Engineer: Which surface does this antibody Fv cover on its target, bacterial holo-[acyl-carrier-protein] synthase? These are the sequences.

Target: MMELGVDLVEIGRIRELARRNPRFLRRIFSASEIAYCRAKKDPWPHFAVRFAAKEAVYKALGKAEVPLTAISVARDAKGRPSIRVAGRCVAKLKLSLSHGRDHAVAFAIRL

Starting design: VH: EVQLVESGGGLVQPDGSLRLSCAVSGYFDLEDTPMNWIRQTPGKGLEWVASVYQEGRTYYNPSVKGRITISRDGSKNTFYLQMNSLRAEDTAVYYCAKTEFEPLTDAFLVWGQGTLVTVSS VL: DIQLTQSPSSLSASVGDRVTITCRASKSIKLLSVYQLNWYQQKPGRAPKLLIYAASKLQSGVPSRFSGSGSGTDFTLTISSLQPEDFATYYCQQSLILPFTFGQGTKVEIK

The predicted pose of the binder on its target:
Amino acid sequence: MMELGVDLVEIGRIRELARRNPRFLRRIFSASEIAYCRAKKDPWPHFAVRFAAKEAVYKALGKAEVPLTAISVARDAKGRPSIRVAGRCVAKLKLSLSHGRDHAVAFAIRL
Amino acid sequence: EVQLVESGGGLVQPDGSLRLSCAVSGYFDLEDTPMNWIRQTPGKGLEWVASVYQEGRTYYNPSVKGRITISRDGSKNTFYLQMNSLRAEDTAVYYCAKTEFEPLTDAFLVWGQGTLVTVSS
Amino acid sequence: DIQLTQSPSSLSASVGDRVTITCRASKSIKLLSVYQLNWYQQKPGRAPKLLIYAASKLQSGVPSRFSGSGSGTDFTLTISSLQPEDFATYYCQQSLILPFTFGQGTKVEIK
Repeated sequence: MMELGVDLVEIGRIRELARRNPRFLRRIFSASEIAYCRAKKDPWPHFAVRFAAKEAVYKALGKAEVPLTAISVARDAKGRPSIRVAGRCVAKLKLSLSHGRDHAVAFAIRL
Repeated sequence: EVQLVESGGGLVQPDGSLRLSCAVSGYFDLEDTPMNWIRQTPGKGLEWVASVYQEGRTYYNPSVKGRITISRDGSKNTFYLQMNSLRAEDTAVYYCAKTEFEPLTDAFLVWGQGTLVTVSS
Repeated sequence: DIQLTQSPSSLSASVGDRVTITCRASKSIKLLSVYQLNWYQQKPGRAPKLLIYAASKLQSGVPSRFSGSGSGTDFTLTISSLQPEDFATYYCQQSLILPFTFGQGTKVEIK
């Protein structure tokens, strides 16, 4: 069983997938995640880092049969990322996110 | 339990027009269920032609863009493929197919039996 | 665009034989941890029938002698013990990006 998950994503690849697959955003992201990202000046880094976060969490959970839309990134009052799975906060999952110009990265640790 | 029936095929001359229909019956949950046209030519296999989504967005294979239009009627029980400026290479069996909702991937799960379009001089 | 190339184009086999058909994608068709590849069976005069989705998942009602596998760009459909009713043409299809594309087909004939 994997306790660590990491994922690196090209931001341009996420943009291209969304452009060429009409169901991509709705399949991958929750409605609240879509609304959050679209409120940004440039939404694509924010989609990309959440995509990476879902992969990293999925790897850390050991490929459990969890729909990817059930894994969502939320923010607390201080703007820190947290993870919900099926609407529940998972206390033993920790998440760190970062992005640059061209890439997004996410780390997930299951304690 | 969902059934698809195509109609409207037949013989047409080059540069002619034809409208295919796909009648949908049985239980539908039409929320975000794309409807598709896929054609099959002898020897060339299967080619995706066009899709329409419940909200009315349409998508086309570049090979047919500008000559072919997919649409639906107001009841959402019938889908159409309007084909204009027909060419010999458009000769094919045309299938209507429903995309199935899957968390993992999309697939063409329900197919009609097809309608033959022959473009002949 | 993503091209799919099947091999072989046709084959003949005896009842009871193990049959293997390959499909090679020109680009990766992975979305997160799921390969966006489907397999269809088509008998003469009939519409295609879905056998396998997500590269390896067996569609309801399909005999267990059918299986799918693969990763990256290389995928395989296997019939573990060929039956007389398996005479058909088999197609792979990718559902990652528009235009959705099919392999050219593999015709399976019974000796």

Analyst: It covers a mostly helical patch, where target R20, R23, R26 and R27 offer positive charge and L17, F24, I28, F51 and L68 offer nonpolar surface. Target N21 and P22 lie in a loop. Numbering runs sequentially along each chain, without an antibody scheme. All structures and outcomes here are computed predictions, with no laboratory measurement behind them.

Engineer: What does heavy-chain D32W with light-chain L31M do to the starting design?

Analyst: Computed binding goes down. Tryptophan in CDR-H1 gives up the aspartate's salt bridge to target R26 and finds no lasting contact. Methionine in CDR-L1 keeps target F24 and reaches R27, but leaves I28 and F51. Either loss could matter, and the start remains the running best.

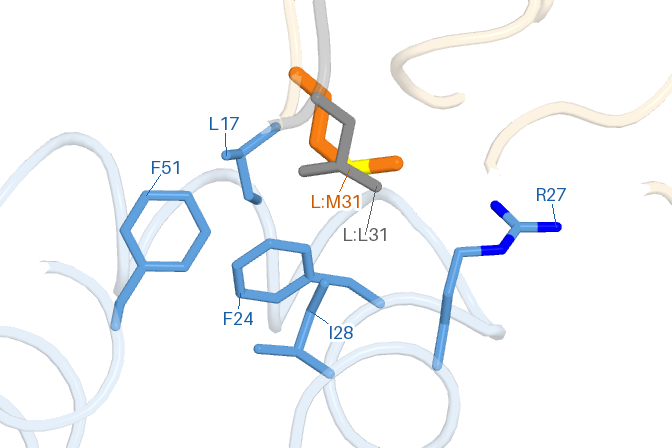
Light-chain L31M is shown near target F24, R27, I28 and F51, with the old side chain gray, the new one orange and the target blue. In every panel, a dashed line is a polar contact in that particular model; the description keeps to bonds found in a majority of the models.

Engineer: How about light-chain L96K/L98F, in CDR-L3?

Analyst: That is a large predicted loss, so neither replacement stays. The original leucines lie against target L17 and P22 and hydrogen-bond to N21 and R20. The variant cannot be placed reliably, so I can only infer that lysine suits this nonpolar, arginine-flanked spot poorly, or that phenylalanine crowds it.

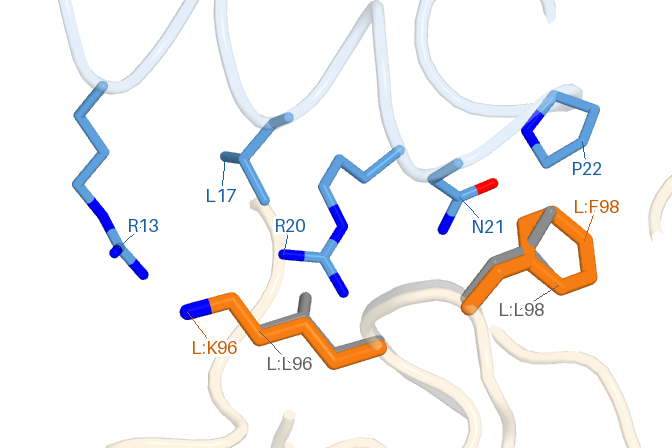
Light-chain L96K/L98F is laid onto the earlier pose beside target L17, R20, N21 and P22.

Engineer: And light-chain I97L/P99I?

Analyst: The pair is predicted to impair binding severely and is dropped. The isoleucine rests against target R20, which the proline only grazes, and the variant has no dependable placement. Proline restricts the backbone, so removing it may unsettle CDR-L3, though this design cannot separate the replacements.

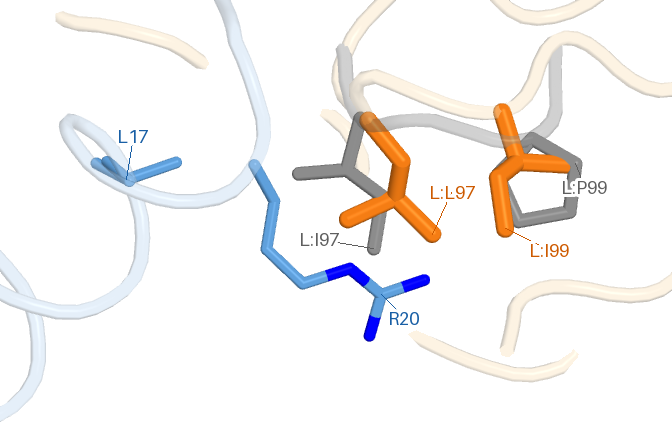
Light-chain I97L/P99I is overlaid on the earlier pose near target L17 and R20.

Engineer: What happens with heavy-chain D32E/D106N?

Analyst: Computed binding is essentially unchanged, and the start stays in place. Glutamate preserves the salt bridge to target R26, while neutral asparagine in CDR-H3 forfeits those to R23 and R27. New contacts may compensate: light-chain K30 makes a backbone hydrogen bond with target R13, and light-chain F100 meets target P22.

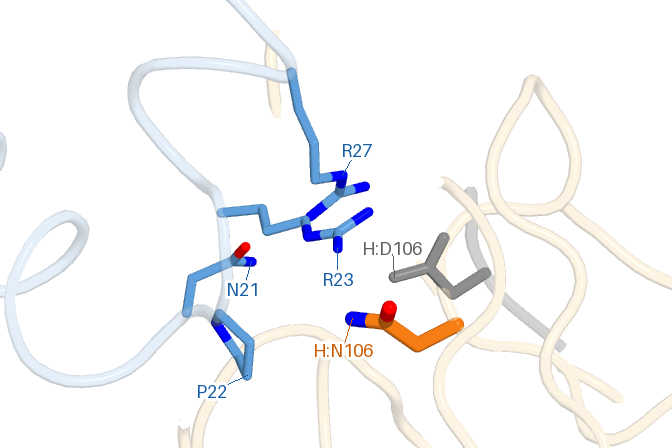
Heavy-chain D106N appears with target N21, P22, R23 and R27.

Engineer: What about light-chain L96I/P99V?

Analyst: It is computed to be strongly unfavorable and is discarded. No trustworthy pose emerges to replace the leucine's contacts with target L17 and N21. Both new side chains branch close to the backbone and might distort the loop. Losing the proline again makes it a suspect, without proving the case.

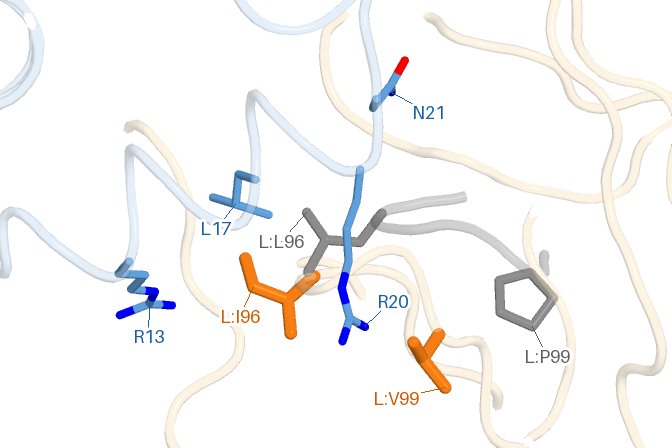
Light-chain L96I/P99V is drawn with target R13, L17, R20 and N21.

Engineer: How does light-chain L32M/I97L fare?

Analyst: It gives a predicted gain and becomes the running best. Flexible methionine in CDR-L1 retains target I28, F51, E55 and L68 and also reaches K54. The new leucine adds target L17 to its contact with R20. Elsewhere, light-chain K30 gains a backbone hydrogen bond with target R13, although light-chain K27 approaches the like-charged target R20.

Fuller packing plausibly helps, but neither replacement earns the credit alone. Since light-chain I97L is tolerated here, its earlier partner P99I looks more responsible for that predicted loss.

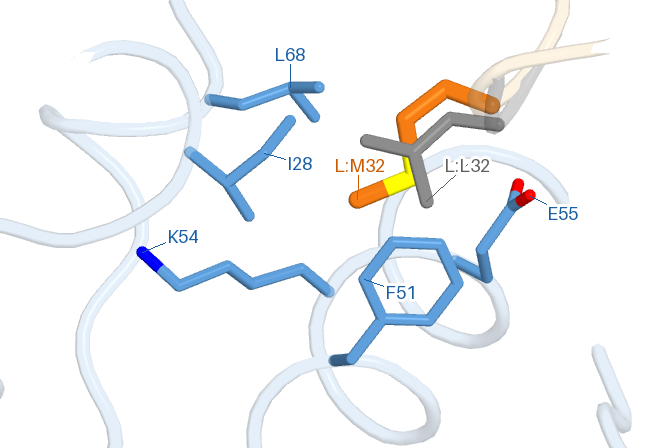
Light-chain L32M is shown among target I28, F51, K54, E55 and L68.

Engineer: Building on that, what does light-chain L31I/L98H do?

Analyst: Computed binding falls, so the running best holds. Isoleucine touches the same target F24, I28 and F51. Histidine keeps the backbone-mediated hydrogen bonds with target R20 but loses the leucine's packing against R20 and P22. That nonpolar contact may be the cost, despite new contacts from heavy-chain P34 and Y59.

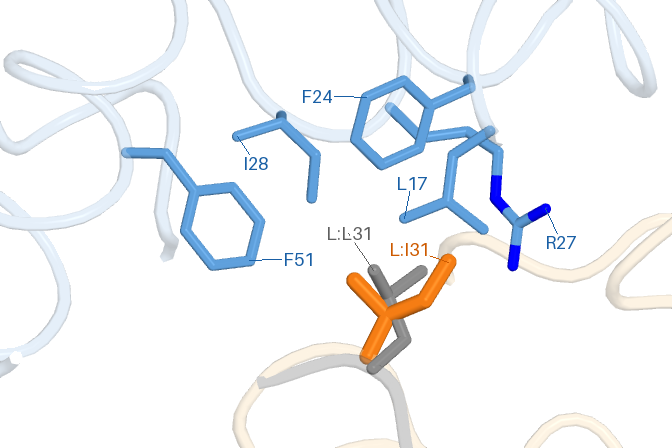
Light-chain L31I appears near target L17, F24, I28 and F51.

Engineer: And light-chain K30Y/L31F?

Analyst: This pair is predicted to impair binding and is set aside. Tyrosine only brushes target R13, where lysine had a backbone hydrogen bond. Phenylalanine keeps target F24 and I28 but loses F51, while light-chain M32 loses target F51 and E55. The bulky rings may keep CDR-L1 from settling closely.

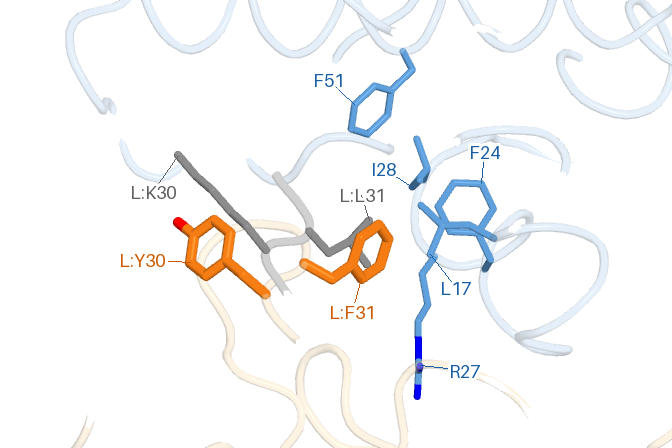
Light-chain K30Y/L31F is drawn with target L17, F24, I28 and F51.

Engineer: What comes of heavy-chain Y59L/F101Y?

Analyst: The result is a predicted loss, leaving the running best as it is. Leucine in CDR-H2 still meets target P22, and tyrosine in CDR-H3 still meets R23, so those contacts explain little. Nearby, heavy-chain Y53 leaves target R23 and heavy-chain P103 loses its backbone hydrogen bond with target R27, suggesting that the loops shift.

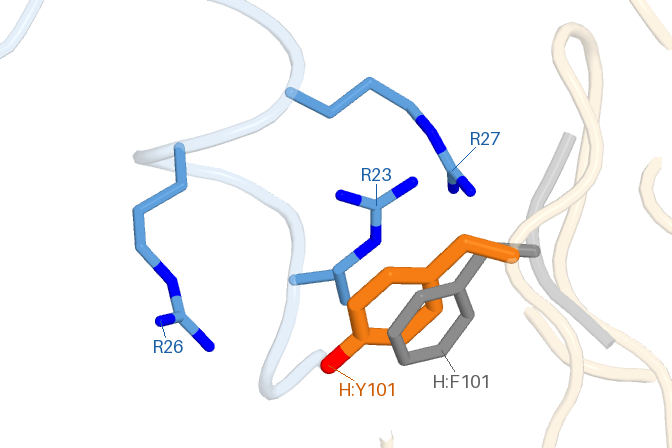
Heavy-chain F101Y is shown beside target R23, R26 and R27.

Engineer: How about heavy-chain P34A/L104P?

Analyst: Computed binding goes up, and this design becomes the running best. The replaced positions themselves touch little. Alanine in CDR-H1 skims target R23, where proline had no stable contact. The new proline in CDR-H3 only grazes target R27, whereas leucine lay against R27 and L68.

However, heavy-chain D32 and T99 gain hydrogen bonds with target R23. Moving prolines may reshape the loops around that arginine, outweighing the lost contacts, which include heavy-chain F101 with target R23 and light-chain K30 with target R13. Light-chain K27 also moves clear of target R20.

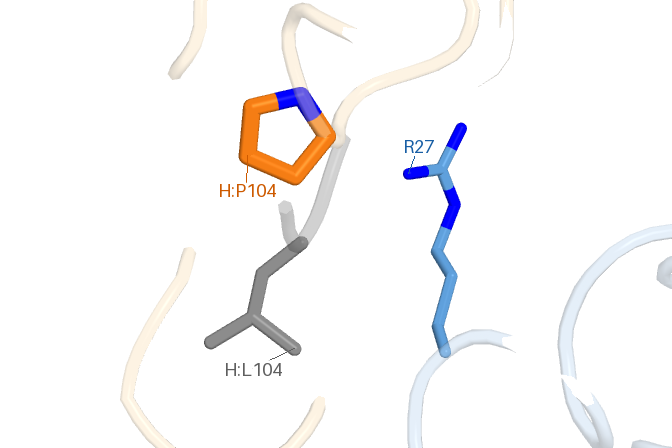
Heavy-chain L104P is shown by target R27, with the old binder laid onto the new pose.

Engineer: From there, what does heavy-chain Y59N with light-chain M32V do?

Analyst: It brings a large predicted loss and is not kept. Asparagine scarcely reaches target P22, which tyrosine covered. Valine retains target F51 and L68 but loses methionine's contacts with I28 and E55. Both smaller side chains probably leave gaps, and heavy-chain T99 also loses its backbone hydrogen bond with target R23.

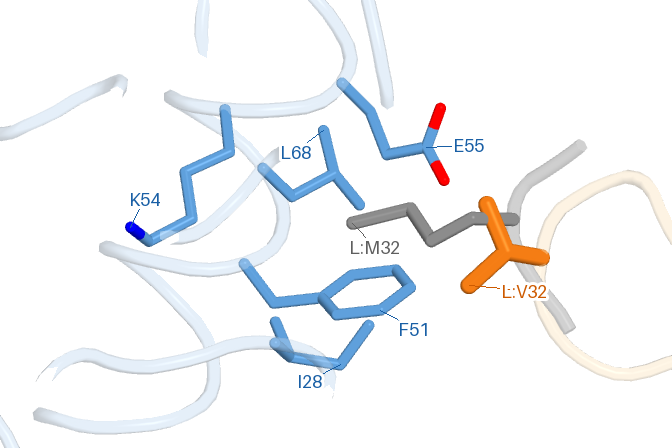
Light-chain M32V appears among target I28, F51, K54, E55 and L68.

Engineer: And heavy-chain T99D with light-chain M32L?

Analyst: That is computed to be unfavorable, so the running best stands. Leucine touches the same target residues as methionine. Aspartate trades threonine's hydrogen bonds with target R23 for a salt bridge, while heavy-chain E100 loses its bond to that arginine and heavy-chain F101 moves from target R26 and R27 to R23. The added charge may not repay this rearrangement, though the leucine could contribute too.

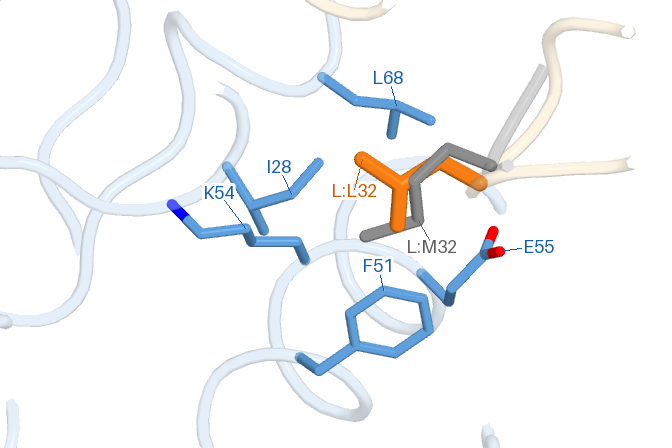
Light-chain M32L is drawn with target I28, F51, K54, E55 and L68.

Engineer: What about heavy-chain D106E with light-chain L97F?

Analyst: Computed binding drops sharply, and both are left out. The aspartate pairs with target R23 and R27, and the leucine lies against L17 and R20. With no reliable pose for the variant, it is only an inference that the larger side chains fit badly despite conserving charge and nonpolar character.

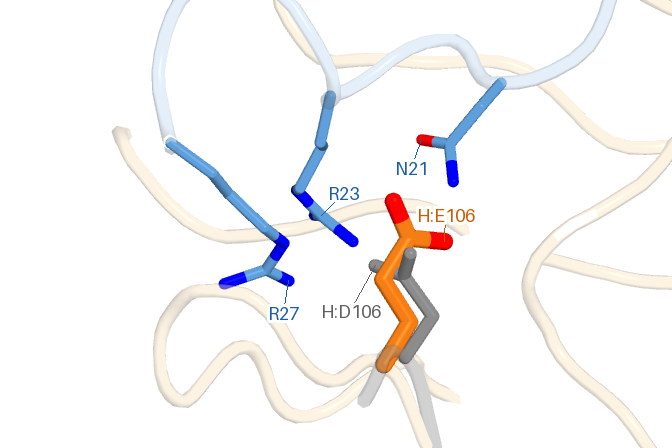
Heavy-chain D106E is overlaid on the earlier pose near target N21, R23 and R27.

Engineer: What happens with heavy-chain Y53E/E100R?

Analyst: It is predicted to impair binding greatly and is not carried forward. Glutamate in CDR-H2 keeps target R23 but loses the tyrosine's contact with P22. Arginine in CDR-H3 loses the backbone hydrogen bond with target R23 and plausibly meets repulsion from this positive patch. Heavy-chain D32 and T99 also lose backbone hydrogen bonds with that arginine, and new contacts with target R27 and E55 apparently cannot compensate.

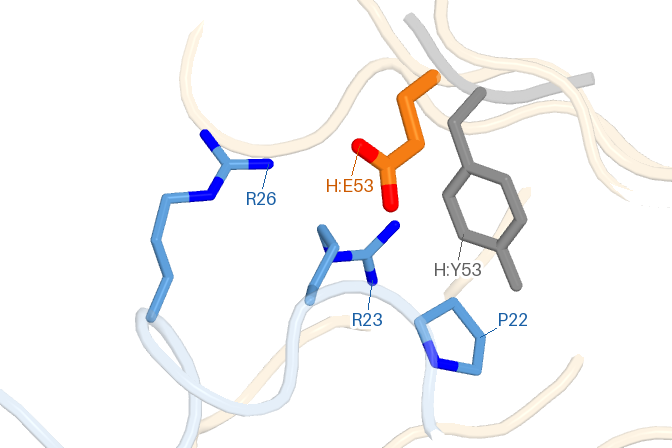
Heavy-chain Y53E is shown beside target P22, R23 and R26.

Engineer: Which design is best overall?

Analyst: The one carrying heavy-chain P34A/L104P and light-chain L32M/I97L. It shows a large predicted gain over the start, with moderate confidence in the modelled interface.

Final design: VH: EVQLVESGGGLVQPDGSLRLSCAVSGYFDLEDTAMNWIRQTPGKGLEWVASVYQEGRTYYNPSVKGRITISRDGSKNTFYLQMNSLRAEDTAVYYCAKTEFEPPTDAFLVWGQGTLVTVSS VL: DIQLTQSPSSLSASVGDRVTITCRASKSIKLMSVYQLNWYQQKPGRAPKLLIYAASKLQSGVPSRFSGSGSGTDFTLTISSLQPEDFATYYCQQSLLLPFTFGQGTKVEIK

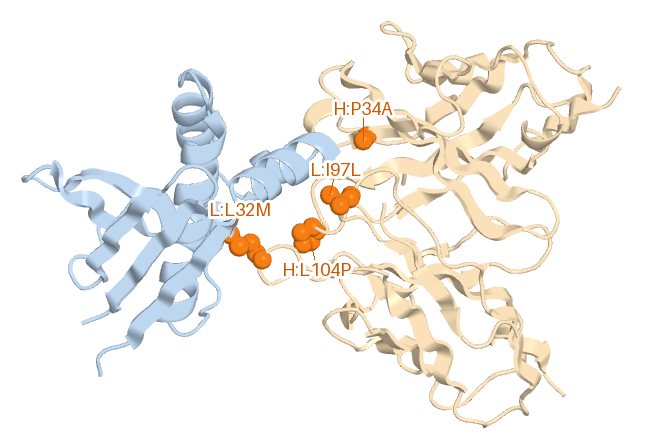
The whole final complex shows the target in pale blue, the binder in pale orange and the changed side chains as orange spheres.

Engineer: So what does this target want from a binder?

Analyst: With the caveat that every replacement comes in a pair, the predictions favor hydrogen bonds around target R23 from heavy-chain D32, T99 and E100, and aromatic heavy-chain Y53 and Y59 against target P22. An acid at heavy-chain 32 suits target R26. Heavy-chain D106 pairs with target R23 and R27, though its charge may be dispensable.

They also favor nonpolar light-chain side chains of the right reach: L31 against target L17 and F24, M32 against I28, F51 and L68, and leucines at 96 to 98 along target L17, R20 and P22. They argue against removing light-chain P99, putting bulky rings in these light-chain positions, shortening the side chains that cover target P22 and I28, and adding positive charge near the arginines.